Side-chain swaps in a nanobody against a polymerase nucleotidyl transferase domain-containing protein

This site mixes greasy and charged chemistry. Leucines, a proline and an isoleucine lie among arginines and acidic residues, spread over helices, a strand and loops. A binder has to cover the nonpolar surface without stranding the charges beside it. The target is a polymerase nucleotidyl transferase domain-containing protein. All structures and outcomes here come from computation, with no laboratory measurement behind them.

Target sequence: MQSCSAFGVDADGLITLPAEPPLQPEYLGVLDGLCASLHAPASPPLHSLYLYGSVARGTARPGVSDLDLCLILQHPATPQQLRHLEQLRQALQARHPRVSKIDFDIGHLAQVLAAENLDSWGYWLKHHCRCLSGEDLRRRFAPFRPSREIALAVNGDFQRVLDDYAERIEGERQPAQILRLQREASRKLIRATHLLRAEQEPSWPHSLDEHVRLFVQRYPDMAVPIAEFRQTAEAGAAASAGFSRRLRQMVQWMAAEHIRPRARN

Starting nanobody, numbered sequentially rather than by an antibody scheme: QVQLQESGGGLVQAGGSLRLSCAASGSLSSFLVLGWYRQAPGKQRELVAVILDGETDYADSVKGRFTISRDNAKNTVYLQMDSLRPEDTAVYYCNARRGLKLSDGYWGQGTQVTVSS

Folding the sequences together gives this model.
Amino acid sequence: MQSCSAFGVDADGLITLPAEPPLQPEYLGVLDGLCASLHAPASPPLHSLYLYGSVARGTARPGVSDLDLCLILQHPATPQQLRHLEQLRQALQARHPRVSKIDFDIGHLAQVLAAENLDSWGYWLKHHCRCLSGEDLRRRFAPFRPSREIALAVNGDFQRVLDDYAERIEGERQPAQILRLQREASRKLIRATHLLRAEQEPSWPHSLDEHVRLFVQRYPDMAVPIAEFRQTAEAGAAASAGFSRRLRQMVQWMAAEHIRPRARN
Amino acid sequence: QVQLQESGGGLVQAGGSLRLSCAASGSLSSFLVLGWYRQAPGKQRELVAVILDGETDYADSVKGRFTISRDNAKNTVYLQMDSLRPEDTAVYYCNARRGLKLSDGYWGQGTQVTVSS
Repeated sequence: MQSCSAFGVDADGLITLPAEPPLQPEYLGVLDGLCASLHAPASPPLHSLYLYGSVARGTARPGVSDLDLCLILQHPATPQQLRHLEQLRQALQARHPRVSKIDFDIGHLAQVLAAENLDSWGYWLKHHCRCLSGEDLRRRFAPFRPSREIALAVNGDFQRVLDDYAERIEGERQPAQILRLQREASRKLIRATHLLRAEQEPSWPHSLDEHVRLFVQRYPDMAVPIAEFRQTAEAGAAASAGFSRRLRQMVQWMAAEHIRPRARN
Repeated sequence: QVQLQESGGGLVQAGGSLRLSCAASGSLSSFLVLGWYRQAPGKQRELVAVILDGETDYADSVKGRFTISRDNAKNTVYLQMDSLRPEDTAVYYCNARRGLKLSDGYWGQGTQVTVSS
């Protein structure tokens, strides 16, 4: 019986919530320091703090993985507050070499709760984040169902972002940074293929392999190109020759395919 | 895709002035954050001036001496640096971002500023 072949959704067709495994001990110190600093009086008033990415999933690799945070402020950031948060980010990053970088994704309460941001901020907080402090806004969002609207809200920026990656890679001279940029671009590209989902597709991909599987099911002629990016997305992958050219070609194809009218399956 | 190119650096005596320019190959109006960073030898990059949605802020070390501005018609960001000190010696980098996440920013190649005593 193929009813259990749909993935990433529960029995009612609702997108599954992420697991919250115990945090790896290697990250408790940086998380404690970060929480203390973000709640200090000098810091902007914080509504809630969230962790996402490999550290949130318990799959981070010390010295390799980023520390990814969503900071939800009480009010829109001022330039003084942005400069403060940047100084804090750099100071914490310098003290904690087991993270390769710290990333702050900054929003504010009214923005996150706005109806026009439901499929972006609401979906992201509910399905990719775990709350570290403050009031957990994920409880305020209704369950999400698979939709092209969510895929667009999360990945509709793909052309701009990936074109930027191509330029950064072409201009970078340090081999280690080239590898990092190629890996990041490959991961973004693979996730962005979700924009090309069939309208009625019941599955919701969570992993890179699930993204590739869903994409190849719909576009079998793209199996070889996407597999090359999937290989480059692995930590430890060798630098990929001709990467920027292949990336730009794939982005152009995705952009054209994205706007093409679709028939029902 | 936007390229940023800094210019206007050079050698100047302490107490002097320089104006740095950052020309963008695309529209600056699409960016939420514009900034100037500097990096002295052996130190981390420091954010010294920022525009966020039309409002500005400065590092304490440069307040009252440096002024960041933008000209959207020319797609250019400026840093006016007055009353320069030897400790202002650094490579200066322009940065532009569409959001508040630093890793999404565009960077220029940098321009050297050297302030002699």

At the start, the binder's CDR2 lies against the target's Ala77 to Arg83, while CDR3 reaches the target's Leu82, Asp103, Ile106, Arg160 and Asp164. This design is the first running best. Every swap is in the binder.

Variant 1 has isoleucine in place of Asp57 and threonine in place of Arg97. The predicted effect on binding is a large reduction. Asp57 in CDR2 lies against the target's Pro79 and Gln80 and forms a salt bridge with its Arg83, while Arg97 in CDR3 only grazes target Leu82. The variant has no reliable pose. Isoleucine cannot pair with arginine, which is a plausible cause.

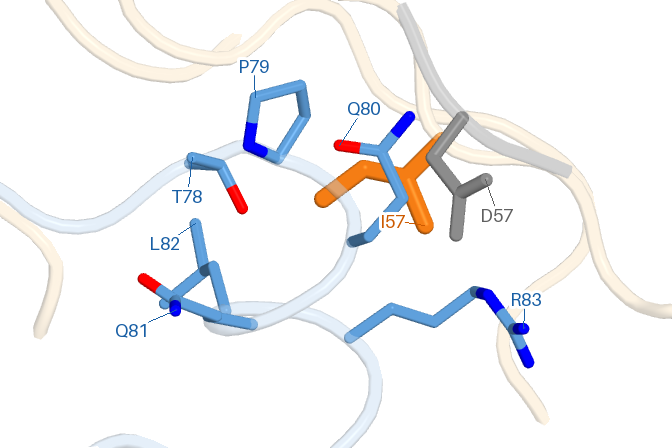
Isoleucine in place of Asp57, overlaid on the earlier pose near target Pro79 and Arg83, with the old side chain gray, the new one orange and target residues blue. The close-ups each come from a single predicted structure, whose polar contacts are dashed; the discussion ignores those that don't recur across predictions.

Variant 2, bearing alanine in place of Leu52 and phenylalanine in place of Leu100, is predicted to fall far below the running best. Leu52 in CDR2 covers the target's Ala77, Thr78, Pro79 and Leu82, and Leu100 in CDR3 touches its Leu82 and Ile106. No dependable pose emerges. Shrinking one leucine may leave a gap, and enlarging the other may cause crowding.

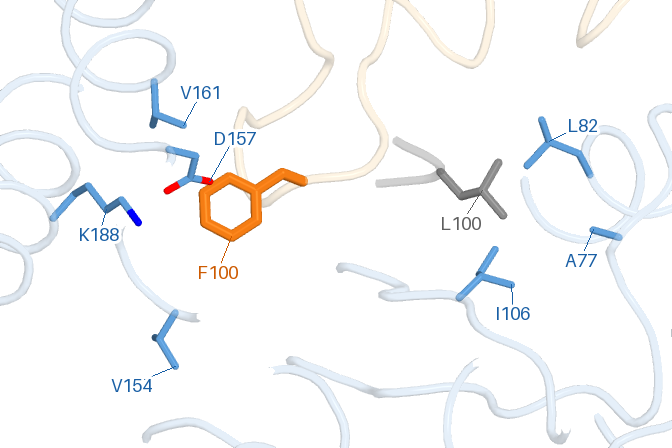
Phenylalanine in place of Leu100, overlaid on the earlier pose near target Leu82 and Ile106.

In variant 3, phenylalanine in place of Asp57 and valine in place of Ala59 greatly weaken predicted binding. Ala59 only brushes the target's Arg83, and the new pose is uncertain. An aromatic ring can stack on arginine, but apparently does not replace the carboxylate in this pairing.

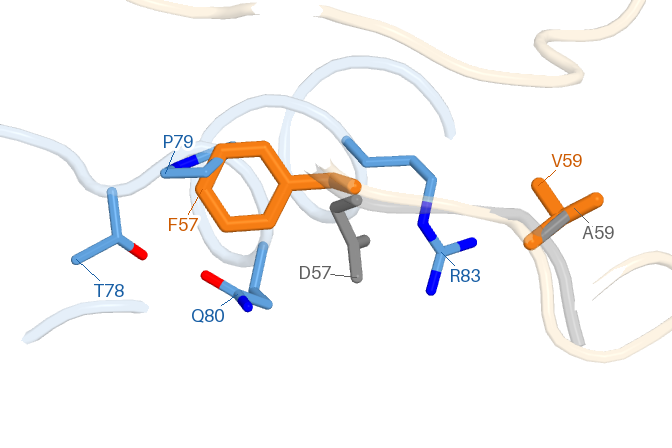
Phenylalanine in place of Asp57 and valine in place of Ala59, overlaid on the earlier pose near target Pro79 and Arg83.

Variant 4 has serine in place of Asp57 and aspartate in place of Tyr106. The computed effect is a steep reduction, with no settled pose. Serine is polar but offers the target's Arg83 no charge. In CDR3, an acid replaces a ring that rests on target Asp164. Either swap could be responsible.

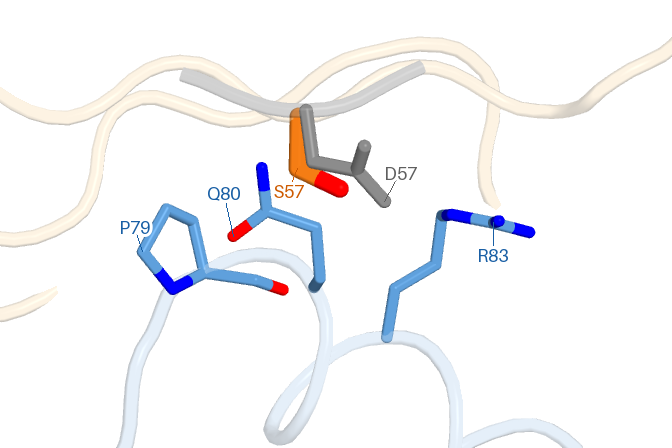
Serine in place of Asp57, overlaid on the earlier pose near target Pro79, Gln80 and Arg83.

Variant 5, with isoleucine in place of Val33, valine in place of Leu52 and isoleucine in place of Leu102, badly underperforms the running best in prediction. Val33 in CDR1 and Leu52 both touch the target's Leu82, while Leu102 in CDR3 skims its Glu86 and Arg89. The variant cannot be placed reliably, which suggests that shape matters here as well as greasiness.

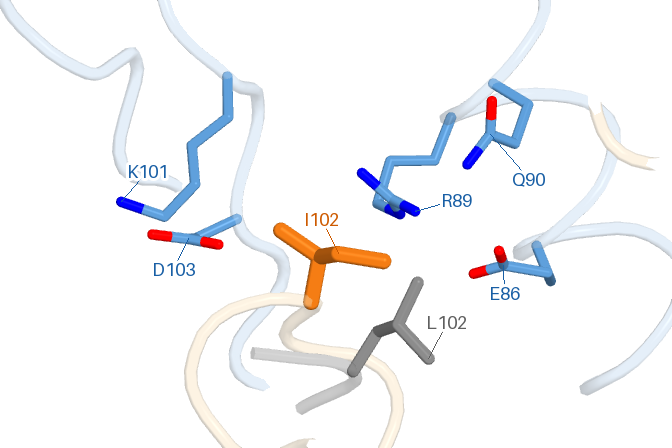
Isoleucine in place of Leu102, with target Glu86, Arg89 and Asp103.

In variant 6, isoleucine in place of Val50 and methionine in place of Asp57 are expected to weaken binding sharply. Val50 in CDR2 lightly touches the target's Pro79 and Leu82. The pose is again unresolved. Four different uncharged replacements for Asp57 now point to the salt bridge, though each comes with another swap.

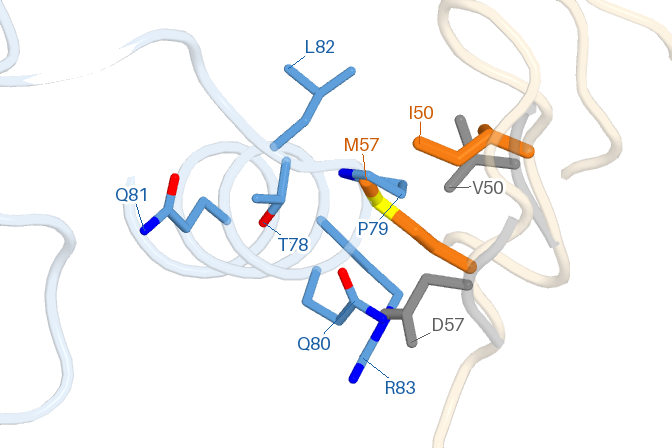
Methionine in place of Asp57 and isoleucine in place of Val50, overlaid on the earlier pose near target Pro79, Leu82 and Arg83.

Variant 7 has lysine in place of Leu32 and histidine in place of Thr56. The predicted effect is an improvement, and it becomes the running best. Position 32 in CDR1 makes no lasting target contact either way, and His56 in CDR2 grazes the target's Pro79 much as threonine does. The binder's Gln1 gains a contact with target Asp163, but the contacts do not really explain the gain.

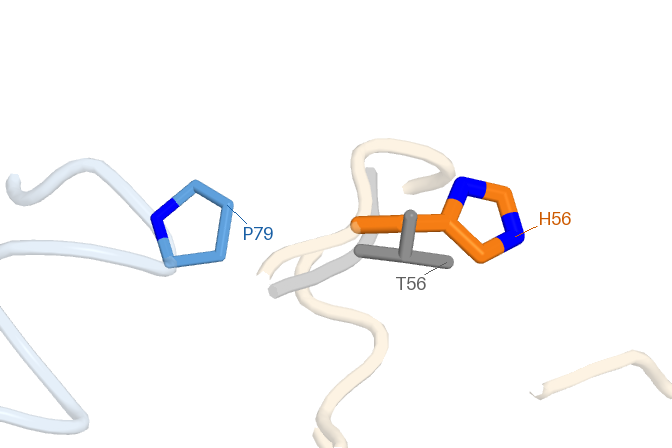
Histidine in place of Thr56, with target Pro79.

Variant 8, bearing valine in place of Leu52, glutamine in place of Arg98 and threonine in place of Ser103, is modelled as far weaker than the running best. In CDR3, Arg98 sits against the like-charged target Arg160, and Ser103 hydrogen bonds to target Asp103. No trustworthy pose results. Any relief of repulsion may be outweighed by valine's shorter reach toward the target's Pro79 and Leu82.

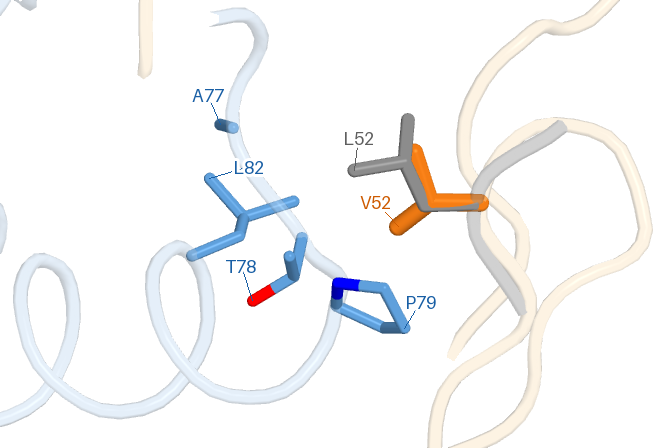
Valine in place of Leu52, overlaid on the earlier pose near target Ala77, Pro79 and Leu82.

In variant 9, phenylalanine in place of Leu100 and arginine in place of Lys101 greatly reduce predicted binding. The binder's Lys101 hydrogen bonds to target Tyr52 and forms a salt bridge with target Asp103. The charge is kept, yet the pose becomes uncertain, perhaps because both new side chains are bulkier.

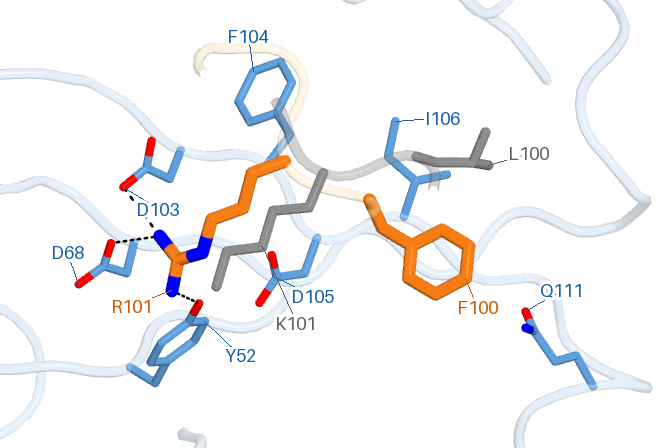
Arginine in place of Lys101 and phenylalanine in place of Leu100, with target Tyr52, Asp103 and Ile106.

Variant 10 has methionine in place of Leu52, aspartate in place of Tyr58 and asparagine in place of Tyr106. The computed effect is a large reduction. Met52 keeps the target's Thr78 and Pro79 but loses Ala77 and Leu82, and Asn106 gives up the contact with target Asp164. Asp58 makes a backbone hydrogen bond to target Arg83, which tyrosine only brushes, but this seems not to repay the lost packing.

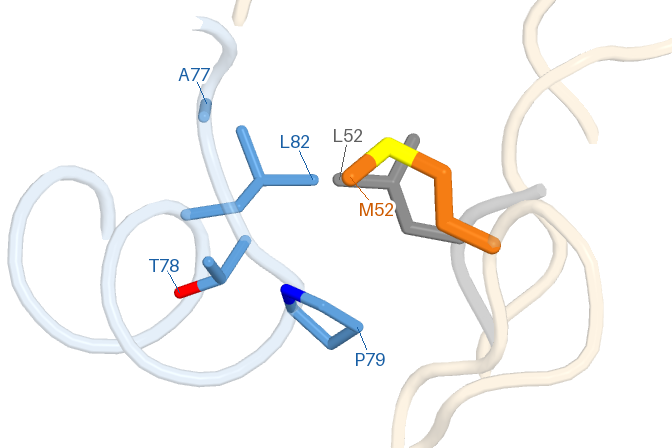
Methionine in place of Leu52, with target Ala77, Thr78, Pro79 and Leu82.

Variant 11, with tyrosine in place of Glu55 and asparagine in place of Ser103, is predicted to trail the running best by a wide margin. Glu55 in CDR2 rests on the target's Pro79, and Ser103 hydrogen bonds to its Asp103. The larger replacements may not fit, but without a credible pose the cause stays open.

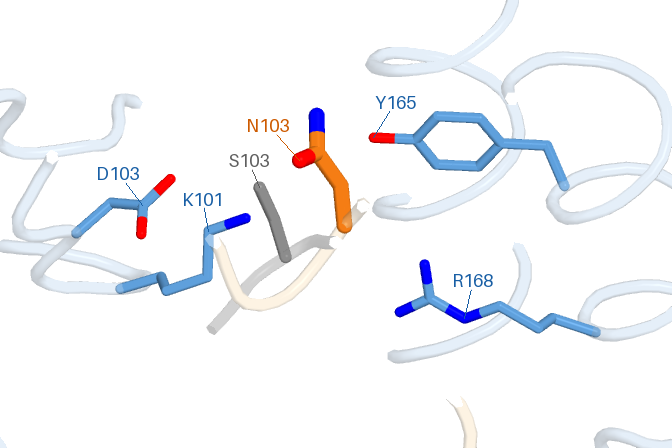
Asparagine in place of Ser103, overlaid on the earlier pose near target Lys101 and Asp103.

In variant 12, isoleucine in place of Leu52 and lysine in place of Glu55 are expected to weaken binding severely. Both original residues touch the target's Pro79, and the variant finds no firm placement. Branching nearer the backbone may spoil the fit, or the reversed charge may be unwelcome.

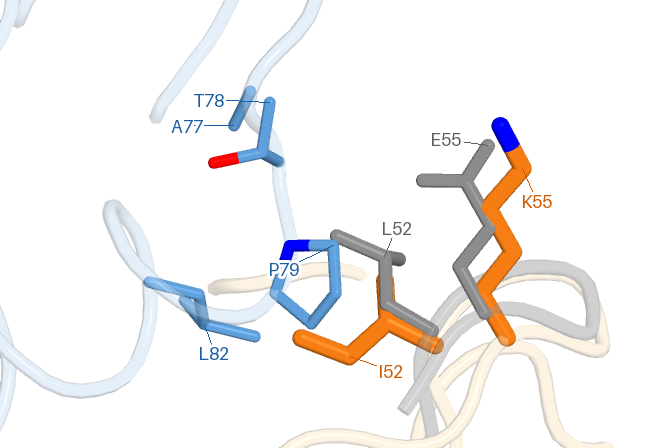
Isoleucine in place of Leu52 and lysine in place of Glu55, overlaid on the earlier pose near target Thr78, Pro79 and Leu82.

Variant 13 has arginine in place of His56 and glycine in place of Leu102. The modelled effect is an improvement, and both swaps carry forward. Arg56 still only grazes the target's Pro79. Gly102 trades leucine's glancing contacts for a backbone hydrogen bond to target Asp105. The binder's Leu100 gains a backbone-to-backbone hydrogen bond with target Ile106, and its Lys101 reaches target Trp121. Glycine's flexibility may let CDR3 settle against the strand.

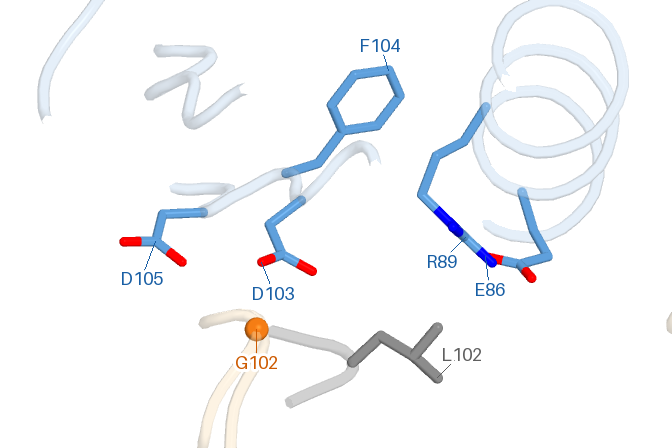
Glycine in place of Leu102, with target Asp103, Phe104 and Asp105.

Variant 14, bearing methionine in place of Arg97, leucine in place of Gly102 and aspartate in place of Tyr106, is predicted to outperform the running best and replaces it. Met97 has no lasting target contact. The restored Leu102 now nestles among the target's Leu82, Leu85, Glu86, Phe104 and Ile106, and its backbone hydrogen bonds to that of Phe104. Where tyrosine only skims target Arg160, Asp106 forms salt bridges with target Arg168 and Arg180. Burial and charge pairing may both contribute. Variant 4 also has Asp106, so its poor showing may owe more to losing Asp57.

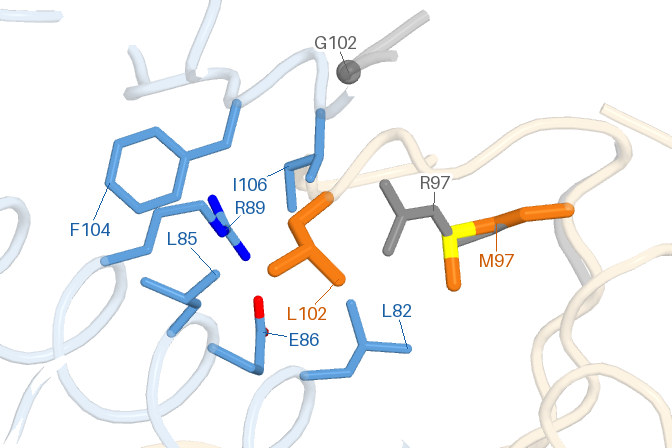
Leucine in place of Gly102 and methionine in place of Arg97, with the old binder overlaid on the new pose near target Leu82, Leu85 and Phe104.

In variant 15, glutamine in place of Arg98 and tyrosine in place of Leu102 greatly weaken computed binding. Gln98 turns a like-charge approach to the target's Arg160 into a hydrogen bond. Tyr102 keeps the backbone bond to target Phe104 and adds a hydrogen bond to the backbone of target Leu82, but no longer packs against Leu85 or Phe104. The new polar contacts appear not to make up for the poorer nonpolar fit.

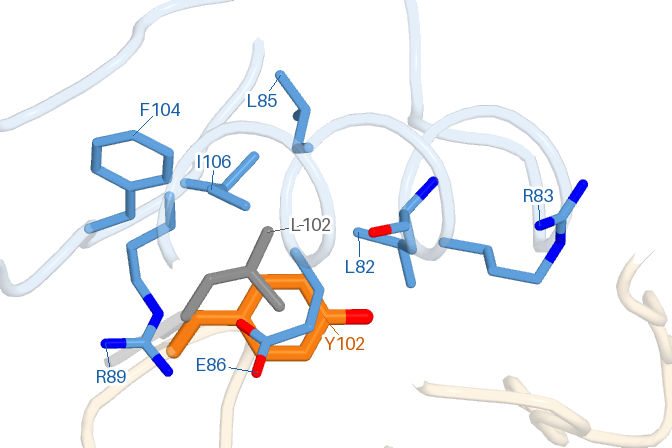
Tyrosine in place of Leu102, with target Leu82, Leu85, Glu86 and Phe104.

Variant 16 has alanine in place of Leu52, glycine in place of Arg56 and arginine in place of Lys101. The predicted effect is a large reduction. Ala52 keeps the target's Pro79 but loses Ala77 and Thr78, and Gly56 loses its light touch on Pro79. Arg101 gains salt bridges with target Asp103 and Asp105 and a hydrogen bond to target Tyr52, but approaches the target's own Lys101. The binder's Glu55 and Leu102 also lose contacts, so looser packing may outweigh the new bridges.

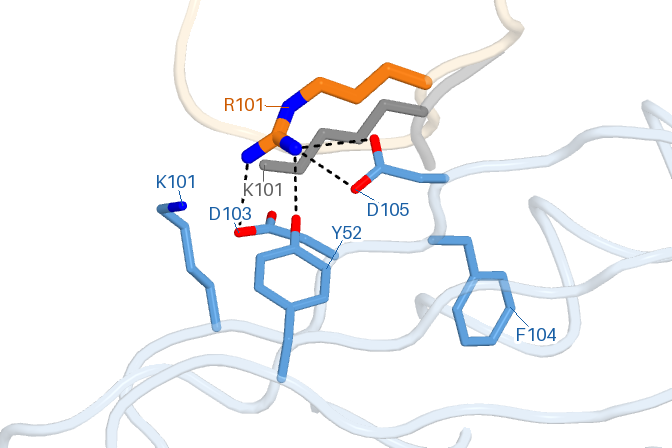
Arginine in place of Lys101, with target Tyr52, Lys101, Asp103 and Asp105.

The best design overall is variant 14, with a confidently modelled interface and predicted binding far better than the start. It differs from the start by Lys32, Arg56, Met97 and Asp106.

Final sequence: QVQLQESGGGLVQAGGSLRLSCAASGSLSSFKVLGWYRQAPGKQRELVAVILDGERDYADSVKGRFTISRDNAKNTVYLQMDSLRPEDTAVYYCNAMRGLKLSDGDWGQGTQVTVSS

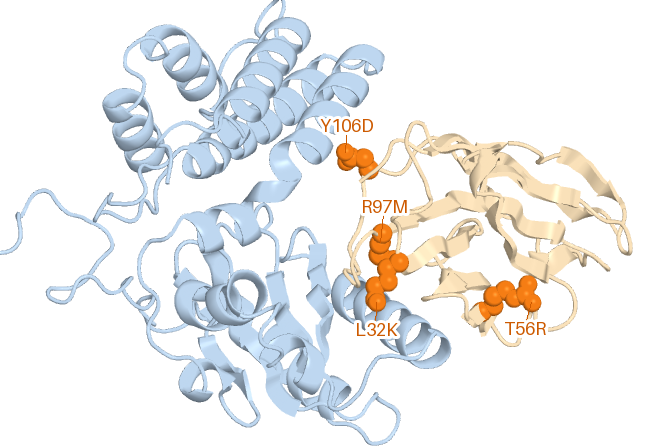
The whole final complex, target pale blue and binder pale orange, with side chains that differ from the start as orange spheres.

No swap is tested alone, so the preferences are inferred. In CDR2, the predictions favor aspartate at 57 to pair with the target's Arg83, and leucine at 52 to cover its Ala77 to Pro79. In CDR3, they favor leucines at 100 and 102 against the target's Leu82 and Ile106, with their backbones bonded to the target strand. They also favor lysine at 101 and serine at 103 beside target Asp103, and aspartate at 106 facing target Arg168 and Arg180. The binder's Asp104, never varied, adds a salt bridge with target Arg89. The predictions disfavor removing the charge at 57, reshaping Leu52, putting aromatic rings at 100 or 102, and giving up close nonpolar packing for extra polar contacts.